The target is alkylmercury lyase from Mycobacteriales, or possibly one domain of it. Its site consists mostly of loops, bordered by helices and a short stretch of strand.

Target sequence: MMNLEILYVPGCPNAAVLDQRLRRAATGQPMELHIAHRVVEDVDRARVTGMAGSPTLLVDGRDPFAIPGQAPSLSCRLYPREDGGLDGAPSVAVLHEALFPLAARS

The binder is a nanobody, numbered sequentially along its chain, that starts as: EVQLVESGGGLVQAGGSLRLSCAASGFTVSDYGMGWYRQAPGKQRVVVASIYPVGLTLYPDSVKGRFTISRDNAKNTVYLQMNSLKPEDTAVYYCAKADYGRGFVSHWGQGTQVTVSS

This is the structural model for those sequences.
């Protein structure tokens, strides 16, 4: 079983997009997903939970899209697309790779 | 013990190219977000390239199209290809490793000097 958390600010339209894409990314996999939605309304809660912009995905408590210099934030989070543009949530293909990486280590 | 060792810095004329290398040990580079930062004299250290664990890359506008971050997982090494160099690119360049699942820098390299003459 994989525990997923979607952290988001009130009114974030991309939280539902992320949820839908996560479910599509897991389609056909033998793994059971548990997806929780957590509303984050202030910077102190963003710091404690690890929300680095809305929405943030945690996979078993860790952000698979962490990069150096990322800070807790209530702002909209933008994710790079494969074509070089930006999106409000990772693509289904990118989410699939993040949930089911070929490398065994972390 | 985690170590990051940069190399490839030096003096180059404006318009030239350099490739920086960051040899990593003590962890697998593809498991973490990695990045290159630079620090000019009297300035704050700023990110100039990032690579996600999934392999996608991100650049600030000031270097986009000129700098390319990449990695060679077999050599456990991260690269920064810098093309069309300008005097304002003069800085110490640092390799950075994010903490697992978090965006703060857990480890820095020692830095390598890049000097771009006009």
């Amino acid at each position: 079983m994989m525990n997923l958390e979607i952290l988001y600010v009130p009114g974030c339209p991309n939280a539902a997009v992320l949820d839908q894409r996560l479910r599509r990314a897991a389609t056909g996999q033998p793994m059971e997903l548990h997806i929780a939605h957590r509303v984050v309304e202030d910077v102190d809660r963003a710091r404690v939970t690890g929300m680095a912009g809305s929405p943030t995905l945690l996979v078993d408590g860790r952000d698979p899209f962490a990069i150096p210099g990322q800070a807790p934030s209530l702002s909209c989070r933008l994710y790079p697309r494969e074509d070089g543009g930006l999106d409000g949530a990772p693509s289904v293909a990118v989410l699939h790779e993040a949930l089911f990486p070929l490398a065994a280590r972390s | 013990e985690v170590q990051l060792v940069e190399s490839g810095g030096g003096l180059v004329q404006a318009g030239g190219s350099l490739r920086l290398s960051c040899a990593a040990s003590g962890f697998t580079v593809s498991d973490y977000g990695m990045g290159w930062y630079r620090q000019a004299p009297g300035k704050q250290r700023v990110v100039v390239a990032s690579i996600y664990p999934v392999g996608l890359t991100l650049y600030p506008d000031s270097v986009k199209g000129r700098f390319t971050i990449s990695r060679d997982n077999a050599k456990n090494t991260v690269y920064l290809q810098m093309n069309s160099l300008k005097p304002e690119d003069t800085a110490v360049y640092y390799c950075a490793k994010a903490d697992y699942g978090r965006g703060f820098v857990s480890h820095w390299g020692q830095g390598t000097q890049v000097t771009v003459s006009s």

All structures and binding outcomes here come from computational prediction, not measurement. Each step mutates the template, meaning the best design so far, and is compared with it.

At the start, binder Tyr37, Ser50, Tyr52, Ala96, Ala98 and Val105 gather around target Ile67 and Pro68. In CDR2, Val54 and Leu56 reach a target helix, while the CDR3 backbone hydrogen-bonds to target Arg62, Asp63, Gly69 and Gln70.

Step 1 mutates proline 53 to isoleucine in CDR2 and serine 106 to isoleucine in CDR3, and is predicted to improve binding. Pro53 only grazes target Pro64 and Ala66, whereas Ile53 rests against Pro64. Ile106 brushes target Gly69, where serine had no steady partner. The pose shifts, bringing binder Ala98 onto target Ala66 and binder Phe104 onto target Arg47. Binder Tyr100 trades target Arg62 for a backbone hydrogen bond with Asp63, and binder Leu56 leaves target Val94. Added nonpolar contact may help, but neither mutation can be credited alone. Both enter the template.

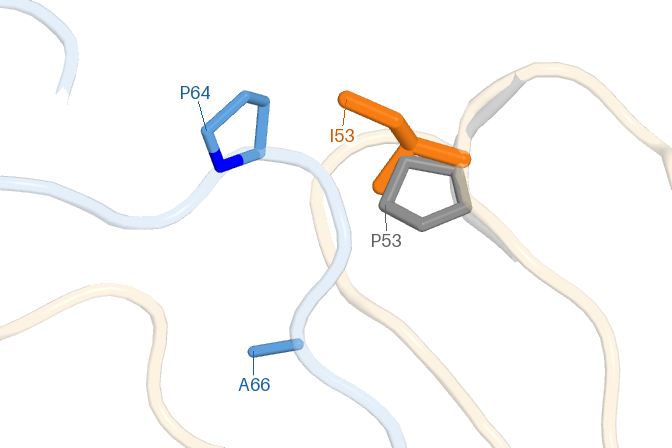
Proline 53 to isoleucine near target Pro64 and Ala66, with the old side chain gray, the new one orange and target residues blue. Throughout, dashed lines are the polar contacts of just the one model drawn; a bond that most other predictions lack is treated as absent in the text.

Step 2 changes isoleucine 53 to leucine and, in CDR3, alanine 98 to arginine, and the predicted effect is strongly negative. In the template, Ile53 meets target Pro64, and Ala98 lies against target Ala66, Ile67 and Pro68. The variant cannot be placed reliably. A long, charged arginine may not fit the alanine's space, though the leucine could also contribute. Neither is kept.

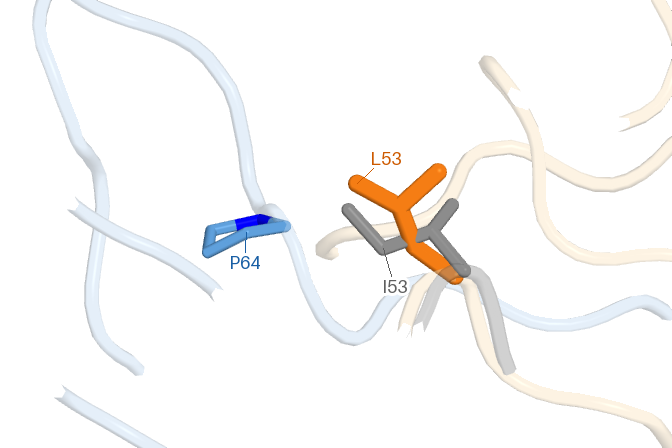
Isoleucine 53 to leucine near target Pro64, overlaid on the template's pose.

In step 3, tyrosine 100 to tryptophan and phenylalanine 104 to isoleucine, both in CDR3, are predicted to destabilize the complex greatly. Tyr100 had a backbone hydrogen bond with target Asp63, while Phe104 lay among target Arg47, Gly50 to Ala52, and Gln70 to Pro72. No dependable pose emerges. Losing the broadly engaged ring is a plausible cause, but the tryptophan's share is unknown. The template stands.

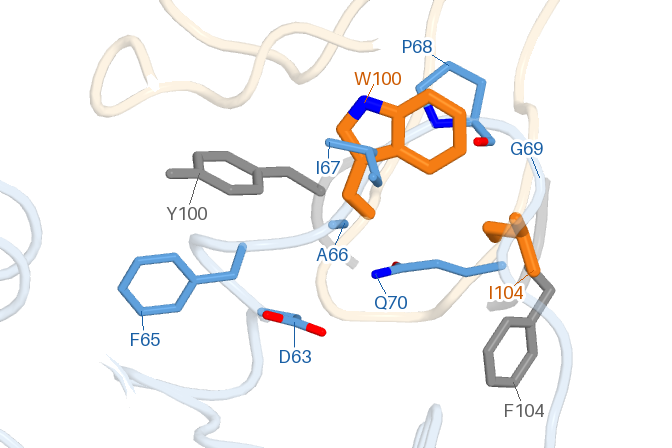
Tyrosine 100 to tryptophan and phenylalanine 104 to isoleucine, overlaid on the template's pose beside target Asp63 and Phe65 to Gln70.

Step 4, serine 50 to tryptophan in CDR2, is predicted to impair binding severely. The small serine sits against target Ile67, and with tryptophan the binder's placement becomes uncertain. There is probably no room for an indole here, and serine stays.

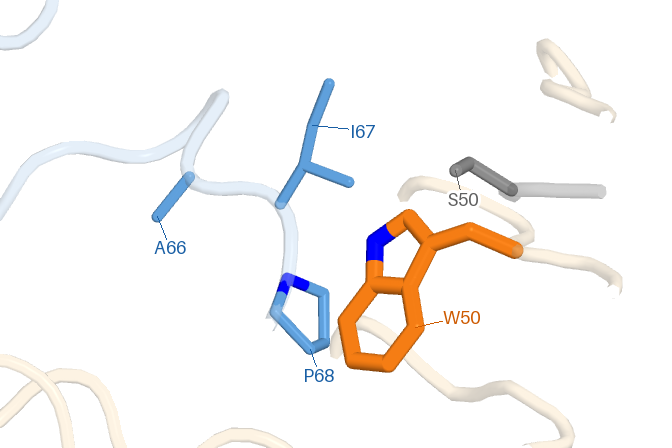
Serine 50 to tryptophan with target Ala66, Ile67 and Pro68.

Step 5 takes glycine 33 to leucine in CDR1, with a strongly negative predicted effect. Gly33 lies just within reach of target Ala66, Ile67 and Pro68, and the variant has no trustworthy pose. A bulky side chain likely crowds this target loop. The mutation is dropped.

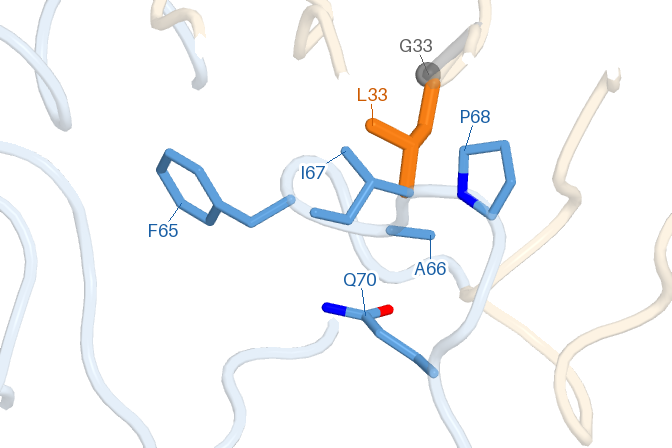
Glycine 33 to leucine, overlaid on the template's pose near target Phe65 to Pro68 and Gln70.

Step 6, glycine 101 to proline in CDR3, is predicted to stabilize the complex. Glycine skims target Gly61, Arg62 and Asp63, proline skims only Gly61, and binder Tyr100 loses its backbone bond to Asp63. These contacts do not explain the gain. Proline restricts the backbone and may hold CDR3 in a suitable shape. It joins the template.

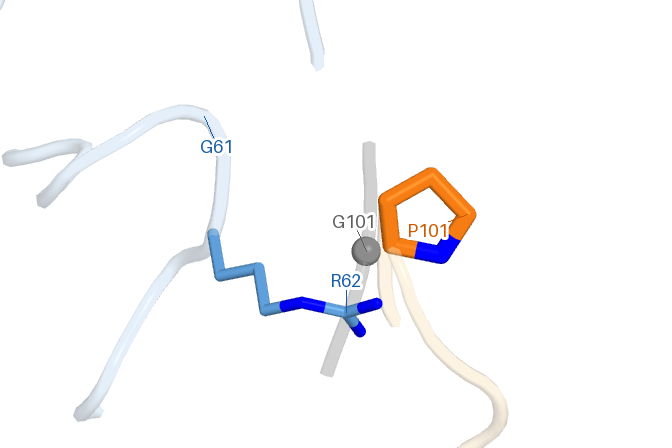
Glycine 101 to proline beside target Gly61 and Arg62.

For step 7, glycine 103 to threonine in CDR3, the predicted effect is negative. Neither residue has a steady target contact, but the neighboring binder Phe104 loses target Arg47 and Gly50. Glycine may allow a backbone conformation that seats the ring and that a branched residue resists. Gly103 remains.

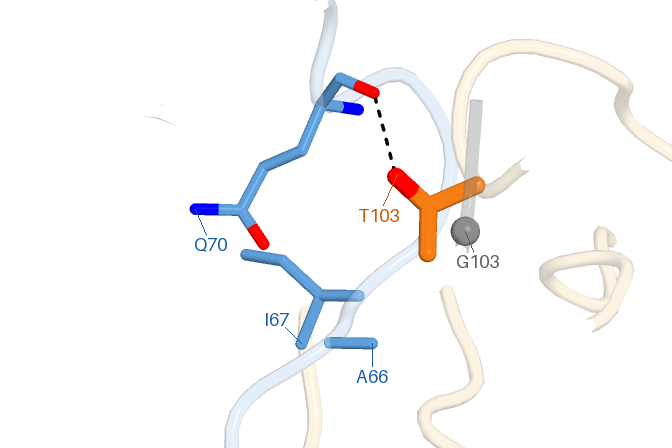
Glycine 103 to threonine with target Ala66, Ile67 and Gln70.

Step 8 combines phenylalanine 104 to isoleucine with isoleucine 106 to tryptophan and is predicted to impair binding sharply. Phe104 nestles among target Arg47, Gly50, Ala52, Gln70, Ala71 and Pro72, whereas Ile104 hardly reaches Gln70. Binder Ile106, by now resting on target Pro68, gives way to a tryptophan with no lasting contact. Both positions lose packing, so either could be responsible, and both mutations are discarded.

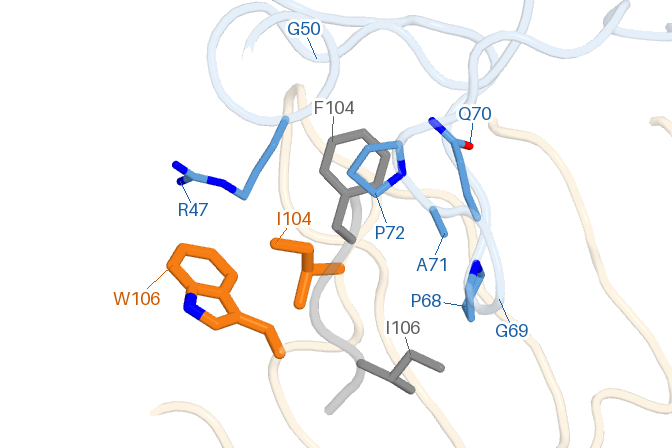
Phenylalanine 104 to isoleucine and isoleucine 106 to tryptophan with target Arg47, Gly50 and Pro68 to Pro72.

In step 9, valine 105 to lysine in CDR3 is predicted to improve binding. At this stage neither side chain steadily engages the target. Nearby, binder Pro101 gains packing against target Arg62 and a backbone hydrogen bond with Asp63, and the backbone of binder Arg102 bonds to target Gln70. Framework Tyr37 loses its packing with target Pro68 and its bond to Gly69. The benefit seems indirect, perhaps because lysine favors solvent and lets the loop resettle. Lys105 is carried forward.

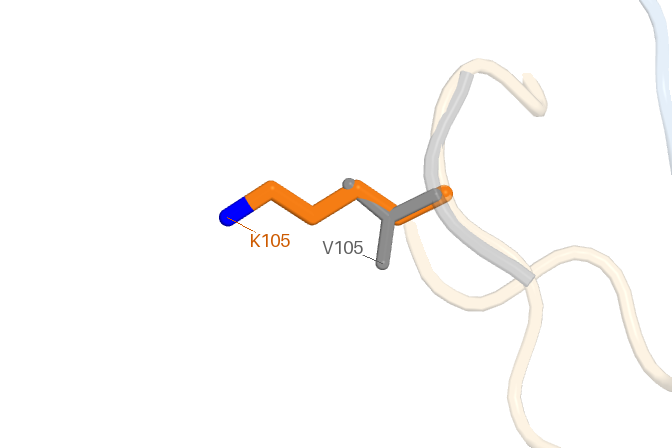
Valine 105 to lysine, with no target residue close enough to be drawn.

Step 10 mutates arginine 102 to asparagine in CDR3, and the predicted effect is positive. Arginine lies against target Thr49 and Gly50 and hydrogen-bonds to the Thr49 backbone. Asparagine gives these up but keeps the backbone bond to target Gln70, while binder Gly103 regains backbone bonds with target Gly69 and Gln70. A shorter, neutral side chain may let the two backbones pair more closely. The template takes Asn102.

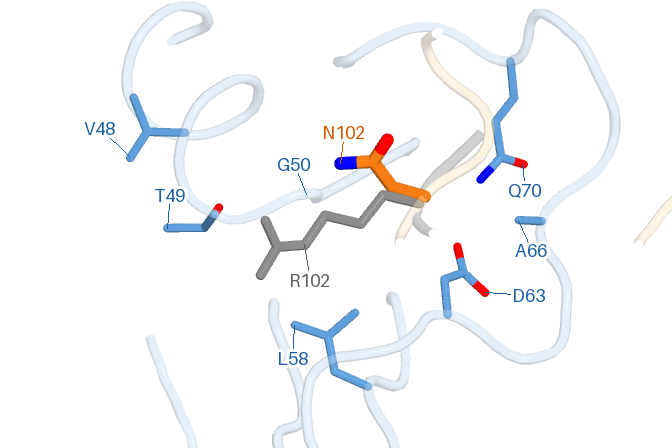
Arginine 102 to asparagine among target residues including Thr49, Gly50, Asp63 and Gln70.

Step 11 pairs methionine 34 to valine in CDR1 with serine 50 to valine, and is predicted to destabilize the complex substantially. Binder position 34 still grazes target Pro68 and position 50 still meets target Ile67, so the contacts offer no explanation. Residue 34 usually faces a nanobody's core, where valine could disturb packing, but the two effects cannot be separated. Neither mutation is retained.

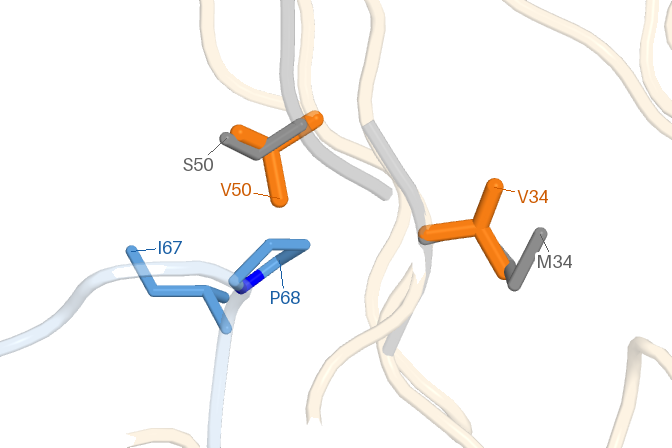
Methionine 34 to valine and serine 50 to valine near target Ile67 and Pro68.

Step 12, serine 50 to glycine, is predicted to impair binding. The contact with target Ile67 disappears, and binder Leu56 loses target Val94, which it had regained. Together with the tryptophan result, this suggests a space that needs a side chain but only fits a small one. Serine is kept.

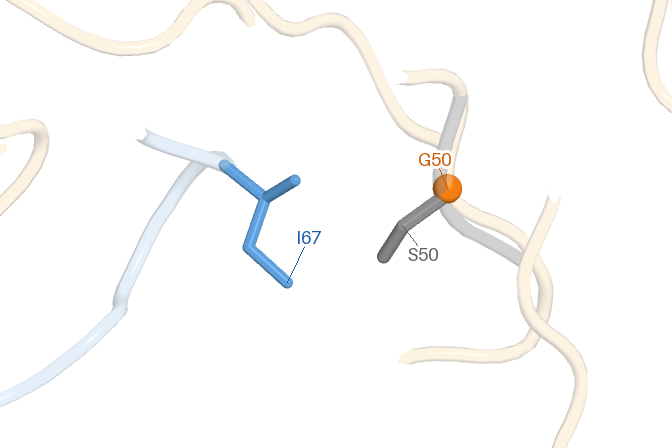
Serine 50 to glycine beside target Ile67.

Step 13 changes phenylalanine 104 to tyrosine, with a negative predicted effect. Tyrosine preserves most of the ring's packing, loses target Ala52, and adds hydrogen bonds to the backbone of target Ala46 and Met51. Those bonds may not repay the cost of stripping water from the hydroxyl and making room for it. The template is unchanged.

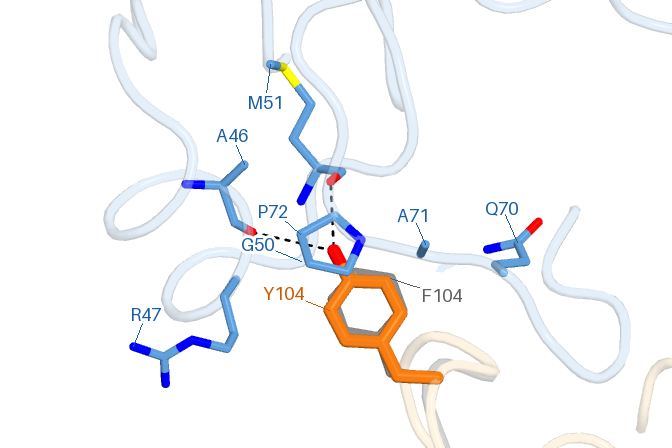
Phenylalanine 104 to tyrosine with target Ala46, Arg47, Gly50, Met51 and Gln70 to Pro72.

In step 14, glycine 33 to proline and, in CDR2, leucine 56 to phenylalanine are predicted to impair binding greatly. Gly33 had bordered target Ala66 to Pro68, and Leu56 had leaned on target Pro80, Arg81 and Val94. The variant's pose is too uncertain to interpret. Proline could distort CDR1, or the ring could overfill leucine's place. Both are set aside.

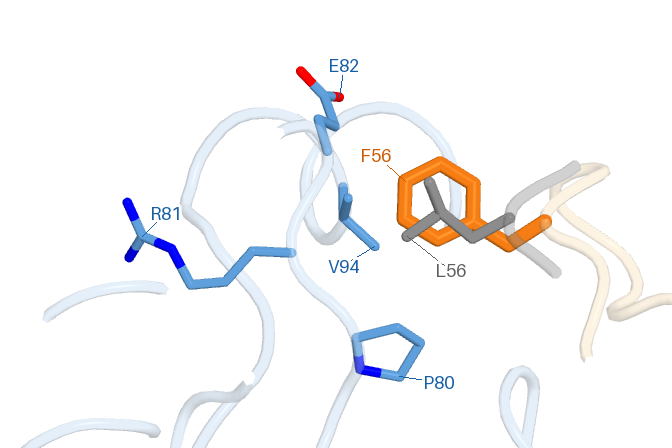
Leucine 56 to phenylalanine near target Pro80, Arg81, Glu82 and Val94.

Step 15, phenylalanine 104 to leucine, is predicted to destabilize the complex severely. Leucine holds target Ala71 and Pro72 but loses Arg47, Gly50, Ala52 and Gln70, and binder Gly103 loses its backbone bond with Gln70. Hydrophobicity alone appears insufficient, since spanning this pocket seems to take a flat ring. Phe104 stays.

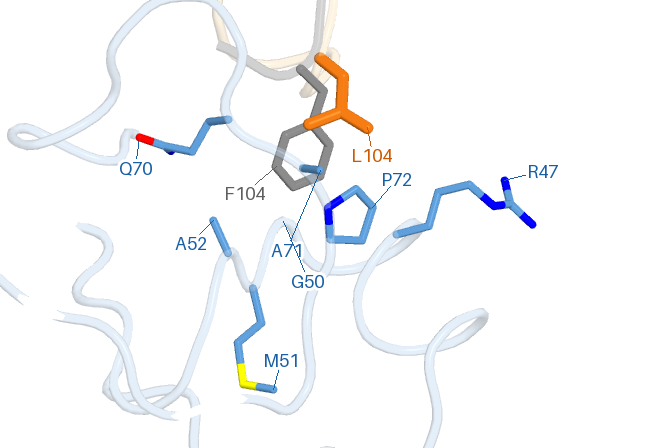
Phenylalanine 104 to leucine with target Arg47, Gly50 to Ala52 and Gln70 to Pro72.

Step 16 mutates aspartate 31 to glycine in CDR1 and isoleucine 53 to phenylalanine, and the predicted effect is strongly negative. Binder position 31 keeps its backbone bond to target Arg62. Phe53 retains target Pro64 and adds the target's Ala98 and Pro101, while binder Val54 gains target Phe65. The added contacts do not account for the loss, and neither mutation is tested alone. Neither is adopted.

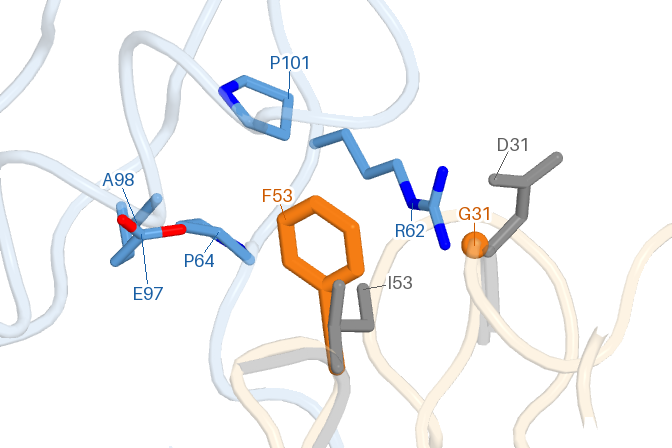
Aspartate 31 to glycine and isoleucine 53 to phenylalanine with target Arg62, Pro64, Glu97, Ala98 and Pro101.

The best design is the template from step 10, carrying Ile53, Pro101, Asn102, Lys105 and Ile106. Together these mutations are predicted to improve binding greatly over the start, and the interface is modelled with confidence.

Final sequence: EVQLVESGGGLVQAGGSLRLSCAASGFTVSDYGMGWYRQAPGKQRVVVASIYIVGLTLYPDSVKGRFTISRDNAKNTVYLQMNSLKPEDTAVYYCAKADYPNGFKIHWGQGTQVTVSS

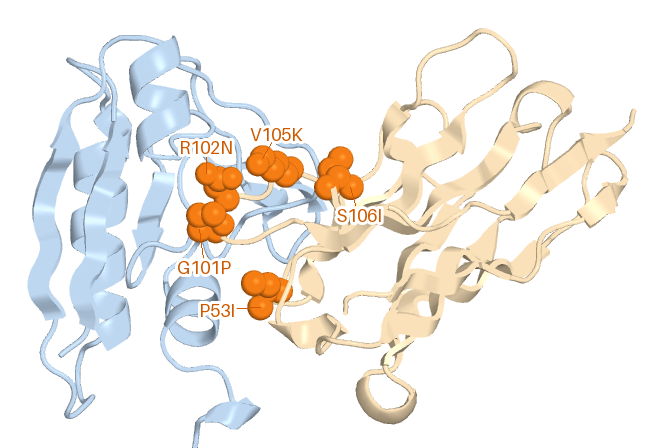
The whole final complex, with the target pale blue, the binder pale orange and side chains that differ from the start as orange spheres.

The predictions favor a binder that closely surrounds target Ile67 and Pro68. Small binder residues line this area, namely Gly33, Ser50, Ala96 and Ala98, with Tyr37, Tyr52 and Ile106 around them. Aliphatic CDR2 residues extend the interface: Ile53 on target Pro64, Val54 on target Glu97 and Ala98, and Leu56 on target Pro80, Arg81 and Val94.

In CDR3, they favor phenylalanine at 104, bridging target Arg47, Gly50 and Ala52 to the Gln70 to Pro72 stretch. The preceding binder residues, Pro101, Asn102 and Gly103, present their backbone to target Asp63, Gly69 and Gln70, and lysine is preferred to valine at binder position 105. The predictions argue against bulk at binder positions 33 and 50, removing the side chain at 50, threonine at 103, and either an aliphatic residue or an added hydroxyl at 104.